# Side-chain replacements in a minibinder against an L-cystine transport ATP-binding protein

The target was a bacterial L-cystine transport system ATP-binding protein.

Target sequence: MDYVLETKDIRKKINGKTILDGVSLSVKEGEVVVILGPSGSGKTTFLRTLNFLNPADSGTVNIAGTVVDSARHTKKSVLKLRRKTGMVFQNYNLFKNRTVIQNITDGLTVVRKIKKEEARNRAMELLERVNLTDKADSYPDQLSGGQQQRVGICRALALQPEVILFDEPTSALDPELVGGVLNVMRDVASTGITMIVVTHEIRFARDVADTVVYMEDGKIVESGSPKDVLDKPKNEKTIRFLRSLLNDYSEYYI

Starting binder sequence: NDEIDKVFEEKDEALEGMPEVKEIFKSLKKELKELMKKAKKRGIDIKDLLDEFEDRSEGFYEALDDGDLDEAAEVLYDIMEFMIFGIMEEIRSQ

Computed backbone of the complex, before any changes:
Amino acid sequence: MDYVLETKDIRKKINGKTILDGVSLSVKEGEVVVILGPSGSGKTTFLRTLNFLNPADSGTVNIAGTVVDSARHTKKSVLKLRRKTGMVFQNYNLFKNRTVIQNITDGLTVVRKIKKEEARNRAMELLERVNLTDKADSYPDQLSGGQQQRVGICRALALQPEVILFDEPTSALDPELVGGVLNVMRDVASTGITMIVVTHEIRFARDVADTVVYMEDGKIVESGSPKDVLDKPKNEKTIRFLRSLLNDYSEYYI
Amino acid sequence: NDEIDKVFEEKDEALEGMPEVKEIFKSLKKELKELMKKAKKRGIDIKDLLDEFEDRSEGFYEALDDGDLDEAAEVLYDIMEFMIFGIMEEIRSQ
Repeated sequence: MDYVLETKDIRKKINGKTILDGVSLSVKEGEVVVILGPSGSGKTTFLRTLNFLNPADSGTVNIAGTVVDSARHTKKSVLKLRRKTGMVFQNYNLFKNRTVIQNITDGLTVVRKIKKEEARNRAMELLERVNLTDKADSYPDQLSGGQQQRVGICRALALQPEVILFDEPTSALDPELVGGVLNVMRDVASTGITMIVVTHEIRFARDVADTVVYMEDGKIVESGSPKDVLDKPKNEKTIRFLRSLLNDYSEYYI
Repeated sequence: NDEIDKVFEEKDEALEGMPEVKEIFKSLKKELKELMKKAKKRGIDIKDLLDEFEDRSEGFYEALDDGDLDEAAEVLYDIMEFMIFGIMEEIRSQ
């Protein structure tokens, strides 16, 4: 049983306030993990400790055999670990002065030193999978939020990461665009890539996750299969969270 | 804004003969310059961010001068994937 991602005792304070209070998570190759929790639970902060976008104060991160101690990290060790990740951001974070295809190919050119035409061919294959080949030469501000997010997924996939990290990928989208992005994410999951998803989309978690993790107050409270965590939660904190969420949006469920 | 413009003045003569790298670095500098101006308008203290970019830019040129193209690529990747994304996320949180 081999884990592609392992974290041990991840701790972080921001402005004197404890945000992560000993978070450990192990993820198998090909596993889809969904992290749920209220605002302020630490779930986004935790996700960003994994690629050192927002490093933890202490704890270890191991991605595909690259181990970094957060308390003693170096620039070179972090870059080696980051190379093994791809990240999809809530607000897209596409480079607005680069075209769609350039946003996908720039990493291939820099990291893999792949010639422009081959990088373009690889990017076009990714754009076909998300139905955006006709936008390859467009700039991000010519795209809907849903289209920008699908480009962001293509960019994250371009370097063939060991794990792809999704940080609230639908939270900034108009409701009518959410389904299209979730469908692309389902397609990505079906290819067997390892995924860690911070989201509030309970139906996505139920349909796609292998493991659901509930976080509160900087700690993992409960984890397990979607059925165990979402349908038969054991911890009172998890139960309260799920009931609060269902009450807020349950009117259309019935 | 004069302080920002000065940090990003064109110094890309070392990149002659590397057109793809030159184009990417130029684009990263343009993106970062615009982000710094936006961050400043949002009240974010950009002094440390400008210092970080100058340090990375110096490291990039040193790697090129040493002929260490792998190190130069790592510095560009660091600017592209982490510095820019970090600033974008900080602006969003403000």

All structures were modeled and all effects on binding are predictions, not measurements.

## 1. E23Y

E23Y scored below the starting design, which remained the template. In binder helix 2, E23 had formed a salt bridge with target R98. Tyrosine hydrogen-bonded to that arginine and lay against it, but nearby binder residues I24, S27 and L28 each lost packing, suggesting that the ring disturbed its neighbors.

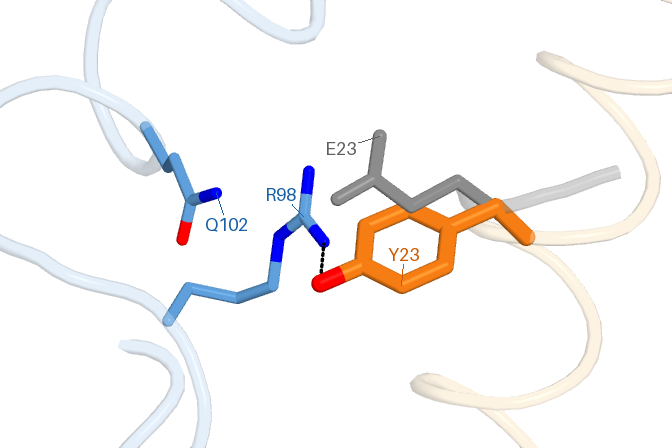
E23Y with target R98 and Q102, showing the old side chain in gray, the new one in orange and target residues in blue. The close-ups each come from a single predicted structure, whose polar contacts are dashed; a bond that most other predictions lack is treated as absent in the text.

## 2. I84M+F85L

Predicted binding was essentially unchanged by I84M+F85L, and the pair was not adopted. In binder helix 4, methionine preserved the contact with target F95, while leucine met the same target residues as the original ring: F89, N93, F95 and R155. This patch apparently tolerated hydrophobic side chains of different shapes.

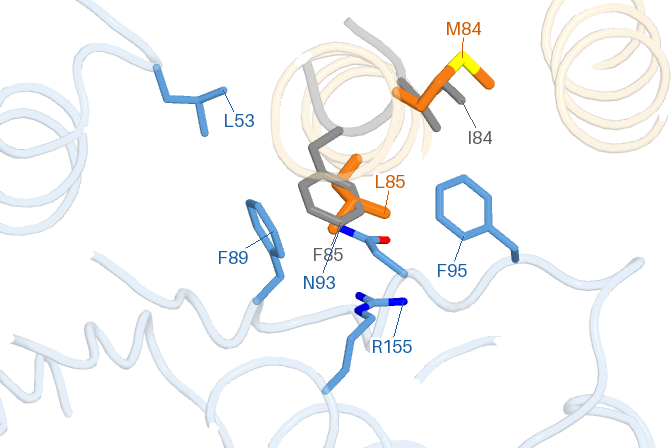
I84M+F85L with target L53, F89, N93, F95 and R155.

## 3. S27W

The S27W variant was predicted to bind more weakly than the template. The helix 2 serine had touched and hydrogen-bonded to target R98. Tryptophan gave up the bond and rested against target F95 and R98, while binder L28 lost contact with F95. The bulky indole may have displaced existing packing.

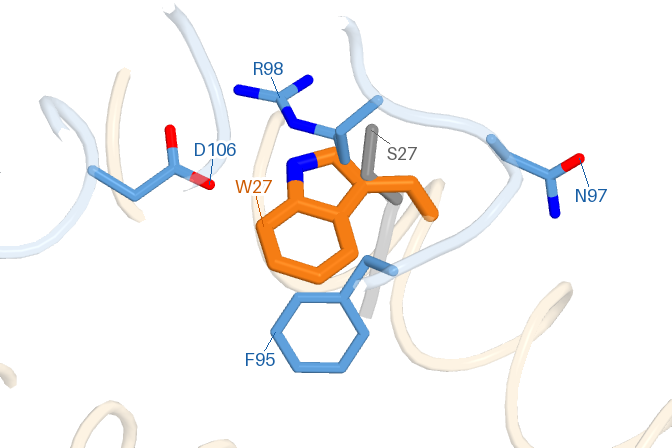
S27W with target F95, N97, R98 and D106.

## 4. K30S+E31V

The calculation disfavored K30S+E31V. In helix 2, binder K30 had touched target N97, and binder E31 had hydrogen-bonded to N97 and the target K96 backbone. Serine found no lasting partner, and valine retained only the packing against target F95. The lost polar contacts offered a plausible cause, although the replacements were not separated.

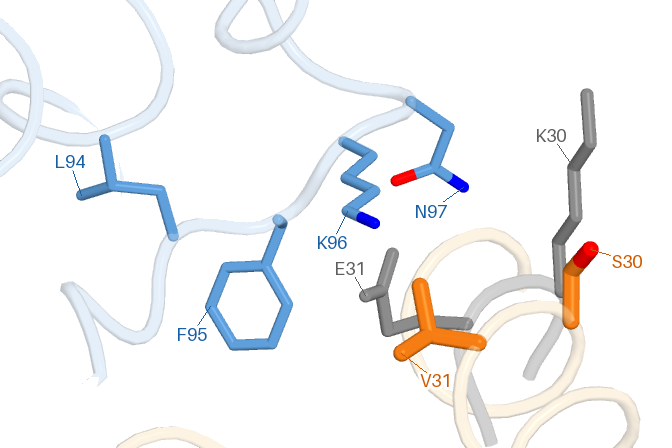
K30S+E31V with target L94, F95, K96 and N97.

## 5. E81Q

E81Q was expected to enhance affinity, and this variant became the template. The helix 4 glutamate had made no stable target contact, and glutamine only grazed target R82. Elsewhere, binder Y77 gained contact with target L159 and binder M83 with target F95, while other packing was lost. The direct contacts did not explain the gain.

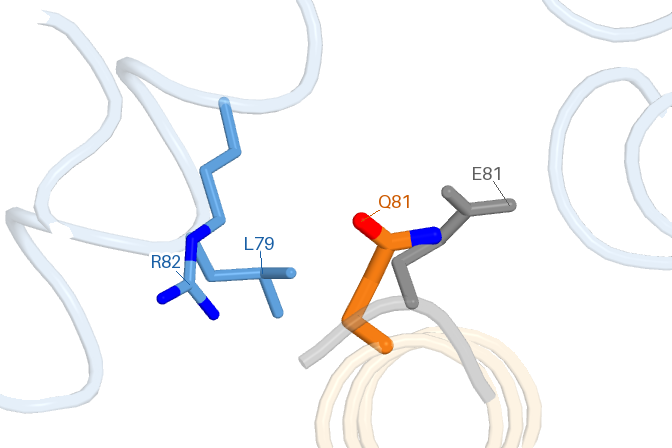
E81Q with target L79 and R82.

## 6. I24K

I24K scored far below the new template. Isoleucine in helix 2 had rested against target D106, whereas lysine only brushed target R98, D106, T109 and V110. The binder shifted, and its A73 and L76 lost contact with V110. A flexible, charged side chain probably suited this partly nonpolar site poorly, despite the nearby aspartate.

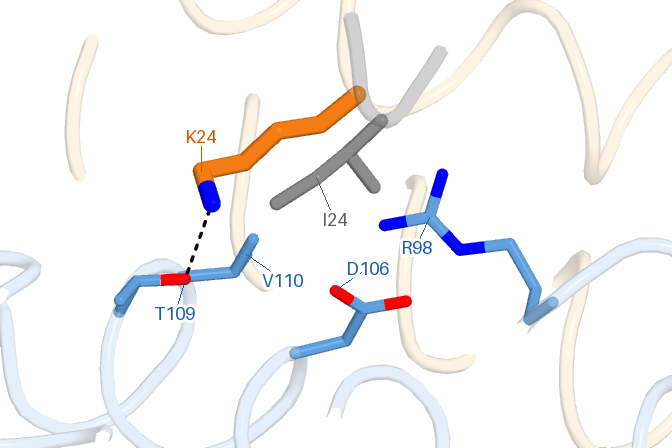
I24K with target R98, D106, T109 and V110.

## 7. D55E+R92N

The D55E+R92N variant was predicted to bind more tightly and became the template, with E81Q retained. In helix 3, E55 formed a salt bridge with target K75 that the shorter aspartate had lacked. In helix 4, N92 removed a positive charge near target R48, stayed against target N91, and added hydrogen bonds with N91 and neighboring N93. Either replacement, or both, could have supplied the benefit.

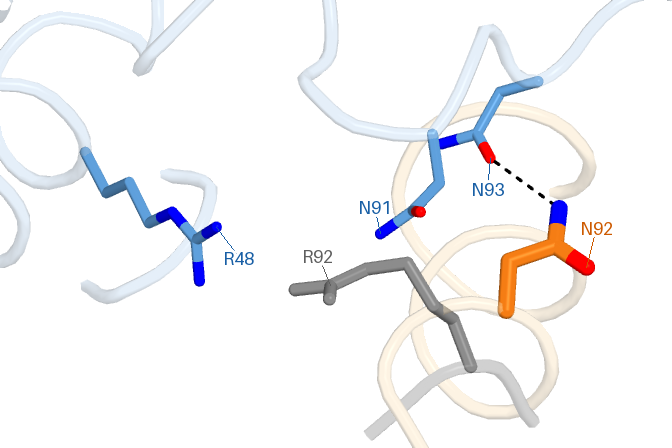
R92N with target R48, N91 and N93.

## 8. E31L

E31L was expected to reduce affinity. Leucine still lay against target F95, but could not reproduce the glutamate's hydrogen bonds to target N97 and the K96 and N97 backbone. New hydrogen bonds from binder S27 did not compensate, suggesting that this target loop needed a polar partner at binder position 31.

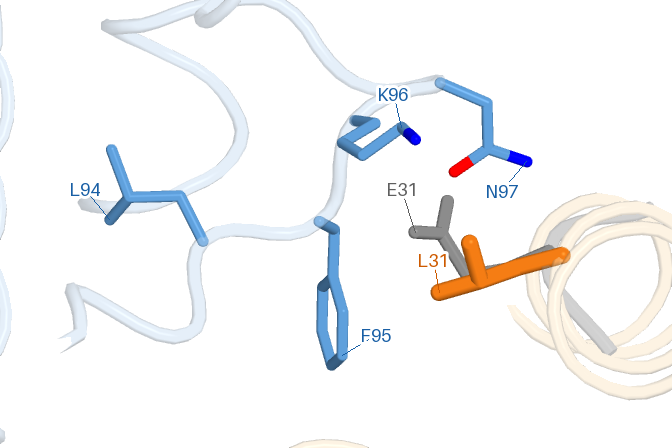
E31L with target L94, F95, K96 and N97.

## 9. E31R+E74V

E31R+E74V was strongly disfavored by the calculation. Arginine lost the hydrogen bonds of binder E31 and brought a positive charge near target K96. In helix 4, valine exchanged a salt bridge with target R83 for packing against target L79 and R83, and the binder moved. Both replacements removed acids facing basic residues, a likely penalty that could not be apportioned between them.

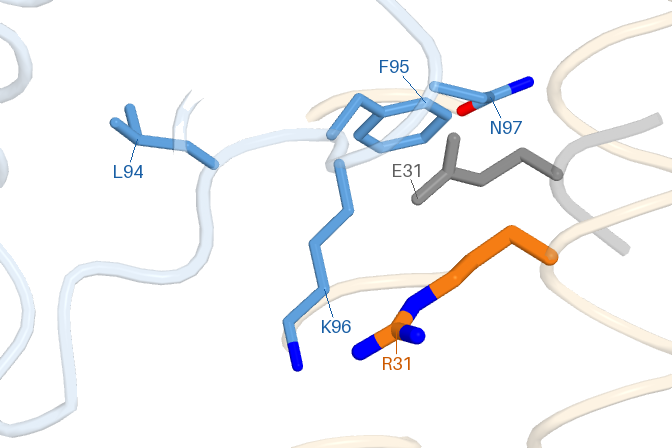
E31R with target L94, F95, K96 and N97.

## 10. E31N

Weaker binding was predicted for E31N. Asparagine kept contact with target F95 and a hydrogen bond to the target K96 backbone, but touched target N97 without hydrogen-bonding to it. Polarity alone thus seemed insufficient, and the reach or charge of glutamate probably mattered too.

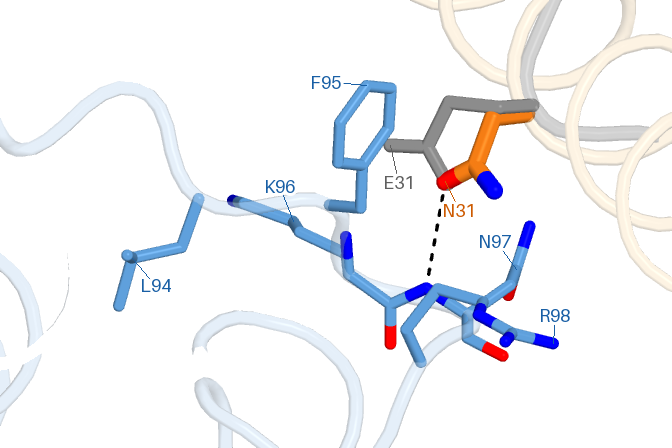
E31N with target L94, F95, K96, N97 and R98.

## 11. E23Q

E23Q scored about level with the template, which was kept. The salt bridge to target R98 gave way to a glancing contact. That ion pair therefore appeared dispensable, and the earlier tyrosine penalty more likely reflected bulk than lost charge.

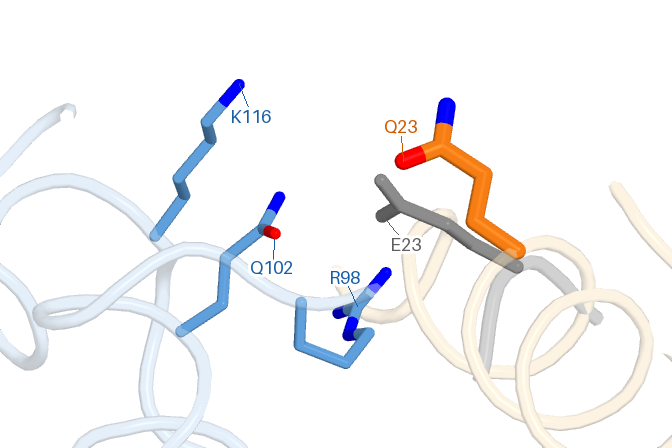
E23Q with target R98, Q102 and K116.

## 12. S27A

S27A left expected affinity about the same and was not carried forward. In this template, serine touched target R98 without a hydrogen bond, and alanine did likewise. Together with the tryptophan result, this suggested that small size mattered more than the hydroxyl.

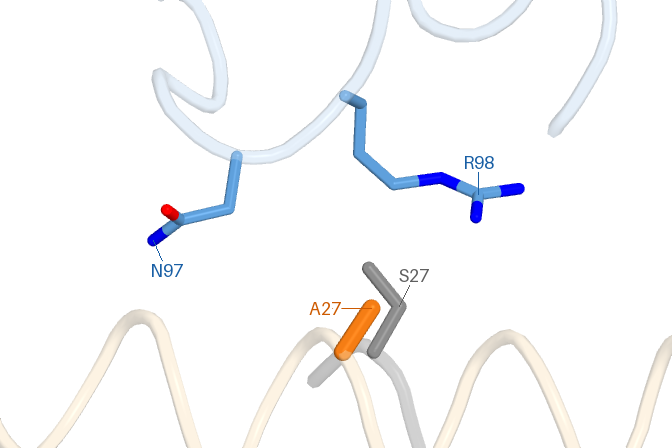
S27A with target N97 and R98.

## 13. I24L

The calculation disfavored I24L. Leucine contacted target V110 instead of D106, while binder L76 lost contact with V110 and binder Y77 with target R83. Because leucine and isoleucine differ mainly in branching, the site seemed sensitive to shape as well as hydrophobicity.

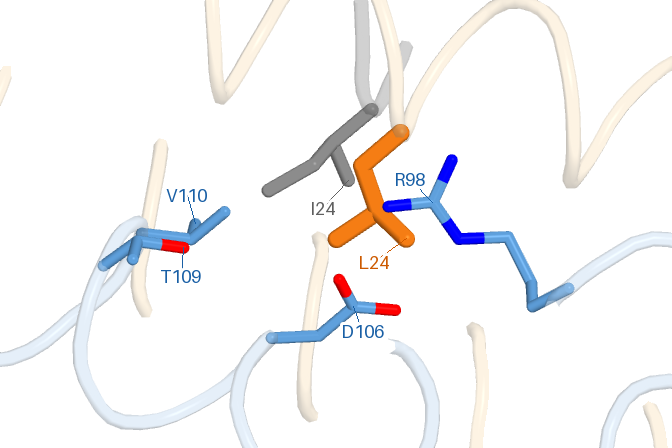
I24L with target R98, D106, T109 and V110.

## 14. M88F+N92L

M88F+N92L scored below the template. Near the end of helix 4, phenylalanine met target N93, L94 and F95, as methionine had. Leucine only skimmed target N91 and N93, losing the asparagine's hydrogen bonds. That loss was the more visible change, but a cost from the larger ring could not be excluded.

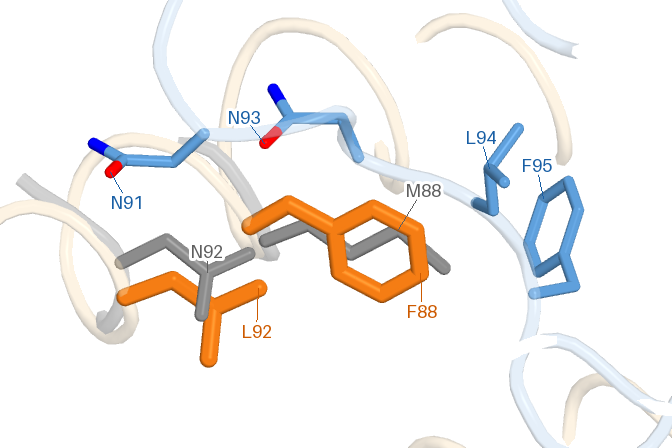
M88F+N92L with target N91, N93, L94 and F95.

## 15. K11A

K11A was favored by the calculation and entered the template. Neither side chain at this helix 1 position made a persistent target contact. The binder nevertheless repositioned, bringing its V21 against target V110 and its I24 against target T109, and moving its K38 away from the like charge of target K96. Any benefit was presumably indirect, as the contacts did not explain the shift.

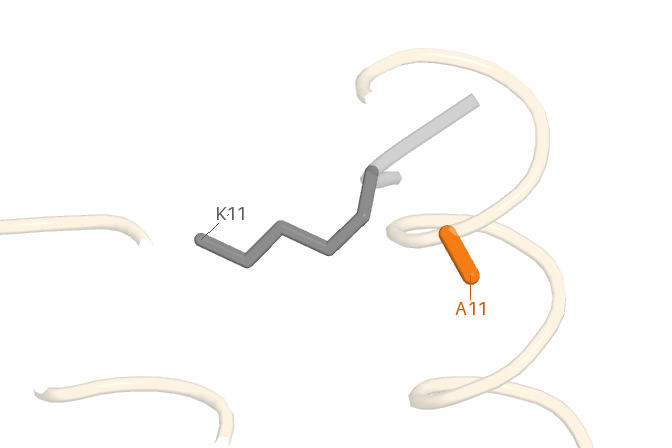
K11A, with the old binder superimposed on the new pose and no target residue near enough to draw.

## 16. F25V+F82I

No appreciable change in binding was predicted for F25V+F82I, so the template stood. In helix 2, valine lost the marginal contact that phenylalanine had made with target V110. In helix 4, isoleucine stayed against target L53 and also reached target R82. Neither ring appeared essential, although opposing effects could have canceled.

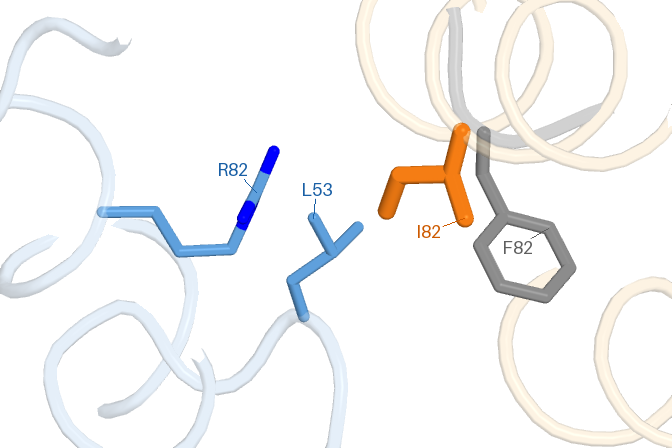
F82I with target L53 and R82.

## Final design and target preferences

The best design, variant 15, carried K11A+D55E+E81Q+R92N. It scored far above the starting design, and its interface was modeled with confidence.

Final binder sequence: NDEIDKVFEEADEALEGMPEVKEIFKSLKKELKELMKKAKKRGIDIKDLLDEFEERSEGFYEALDDGDLDEAAEVLYDIMQFMIFGIMEEINSQ

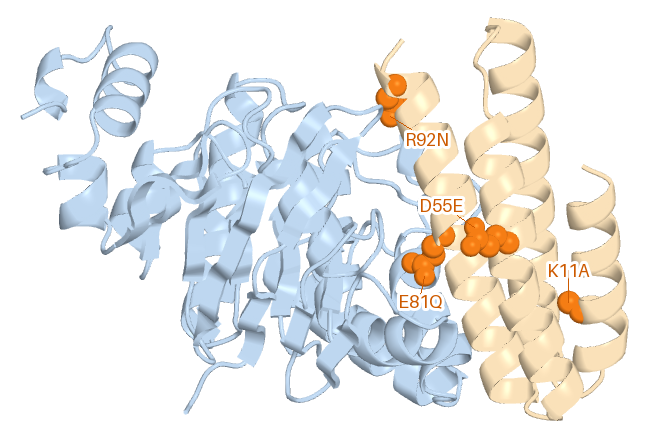
The final complex, with the target pale blue, the binder pale orange and side chains differing from the start as orange spheres.

The predictions favored a hydrophobic face on binder helices 2 and 4, bordered by acids. Binder L28, Y77, I84 and F85 gathered around target F95, while binder V21, I24 and Y77 covered target V110. Binder E58, D70, E71, E74, D78 and E89 paired with target K75, K113, K76, R83, R82 and R48, respectively. Most of these contacts were not tested individually.

The clearest preferences in the binder were glutamate at 31, hydrogen-bonded to the backbone of target K96 and N97, isoleucine at 24, and a small residue at 27. Glutamine at 81 and alanine at 11 were favored without a clear contact explanation. Asparagine at 92 was favored jointly with E55, although their new polar contacts did not persist in the final model. Positions 25, 82, 84 and 85 tolerated paired hydrophobic exchanges. The predictions argued against large aromatics at 23 or 27, lysine or leucine at 24, and giving up the glutamate at 31.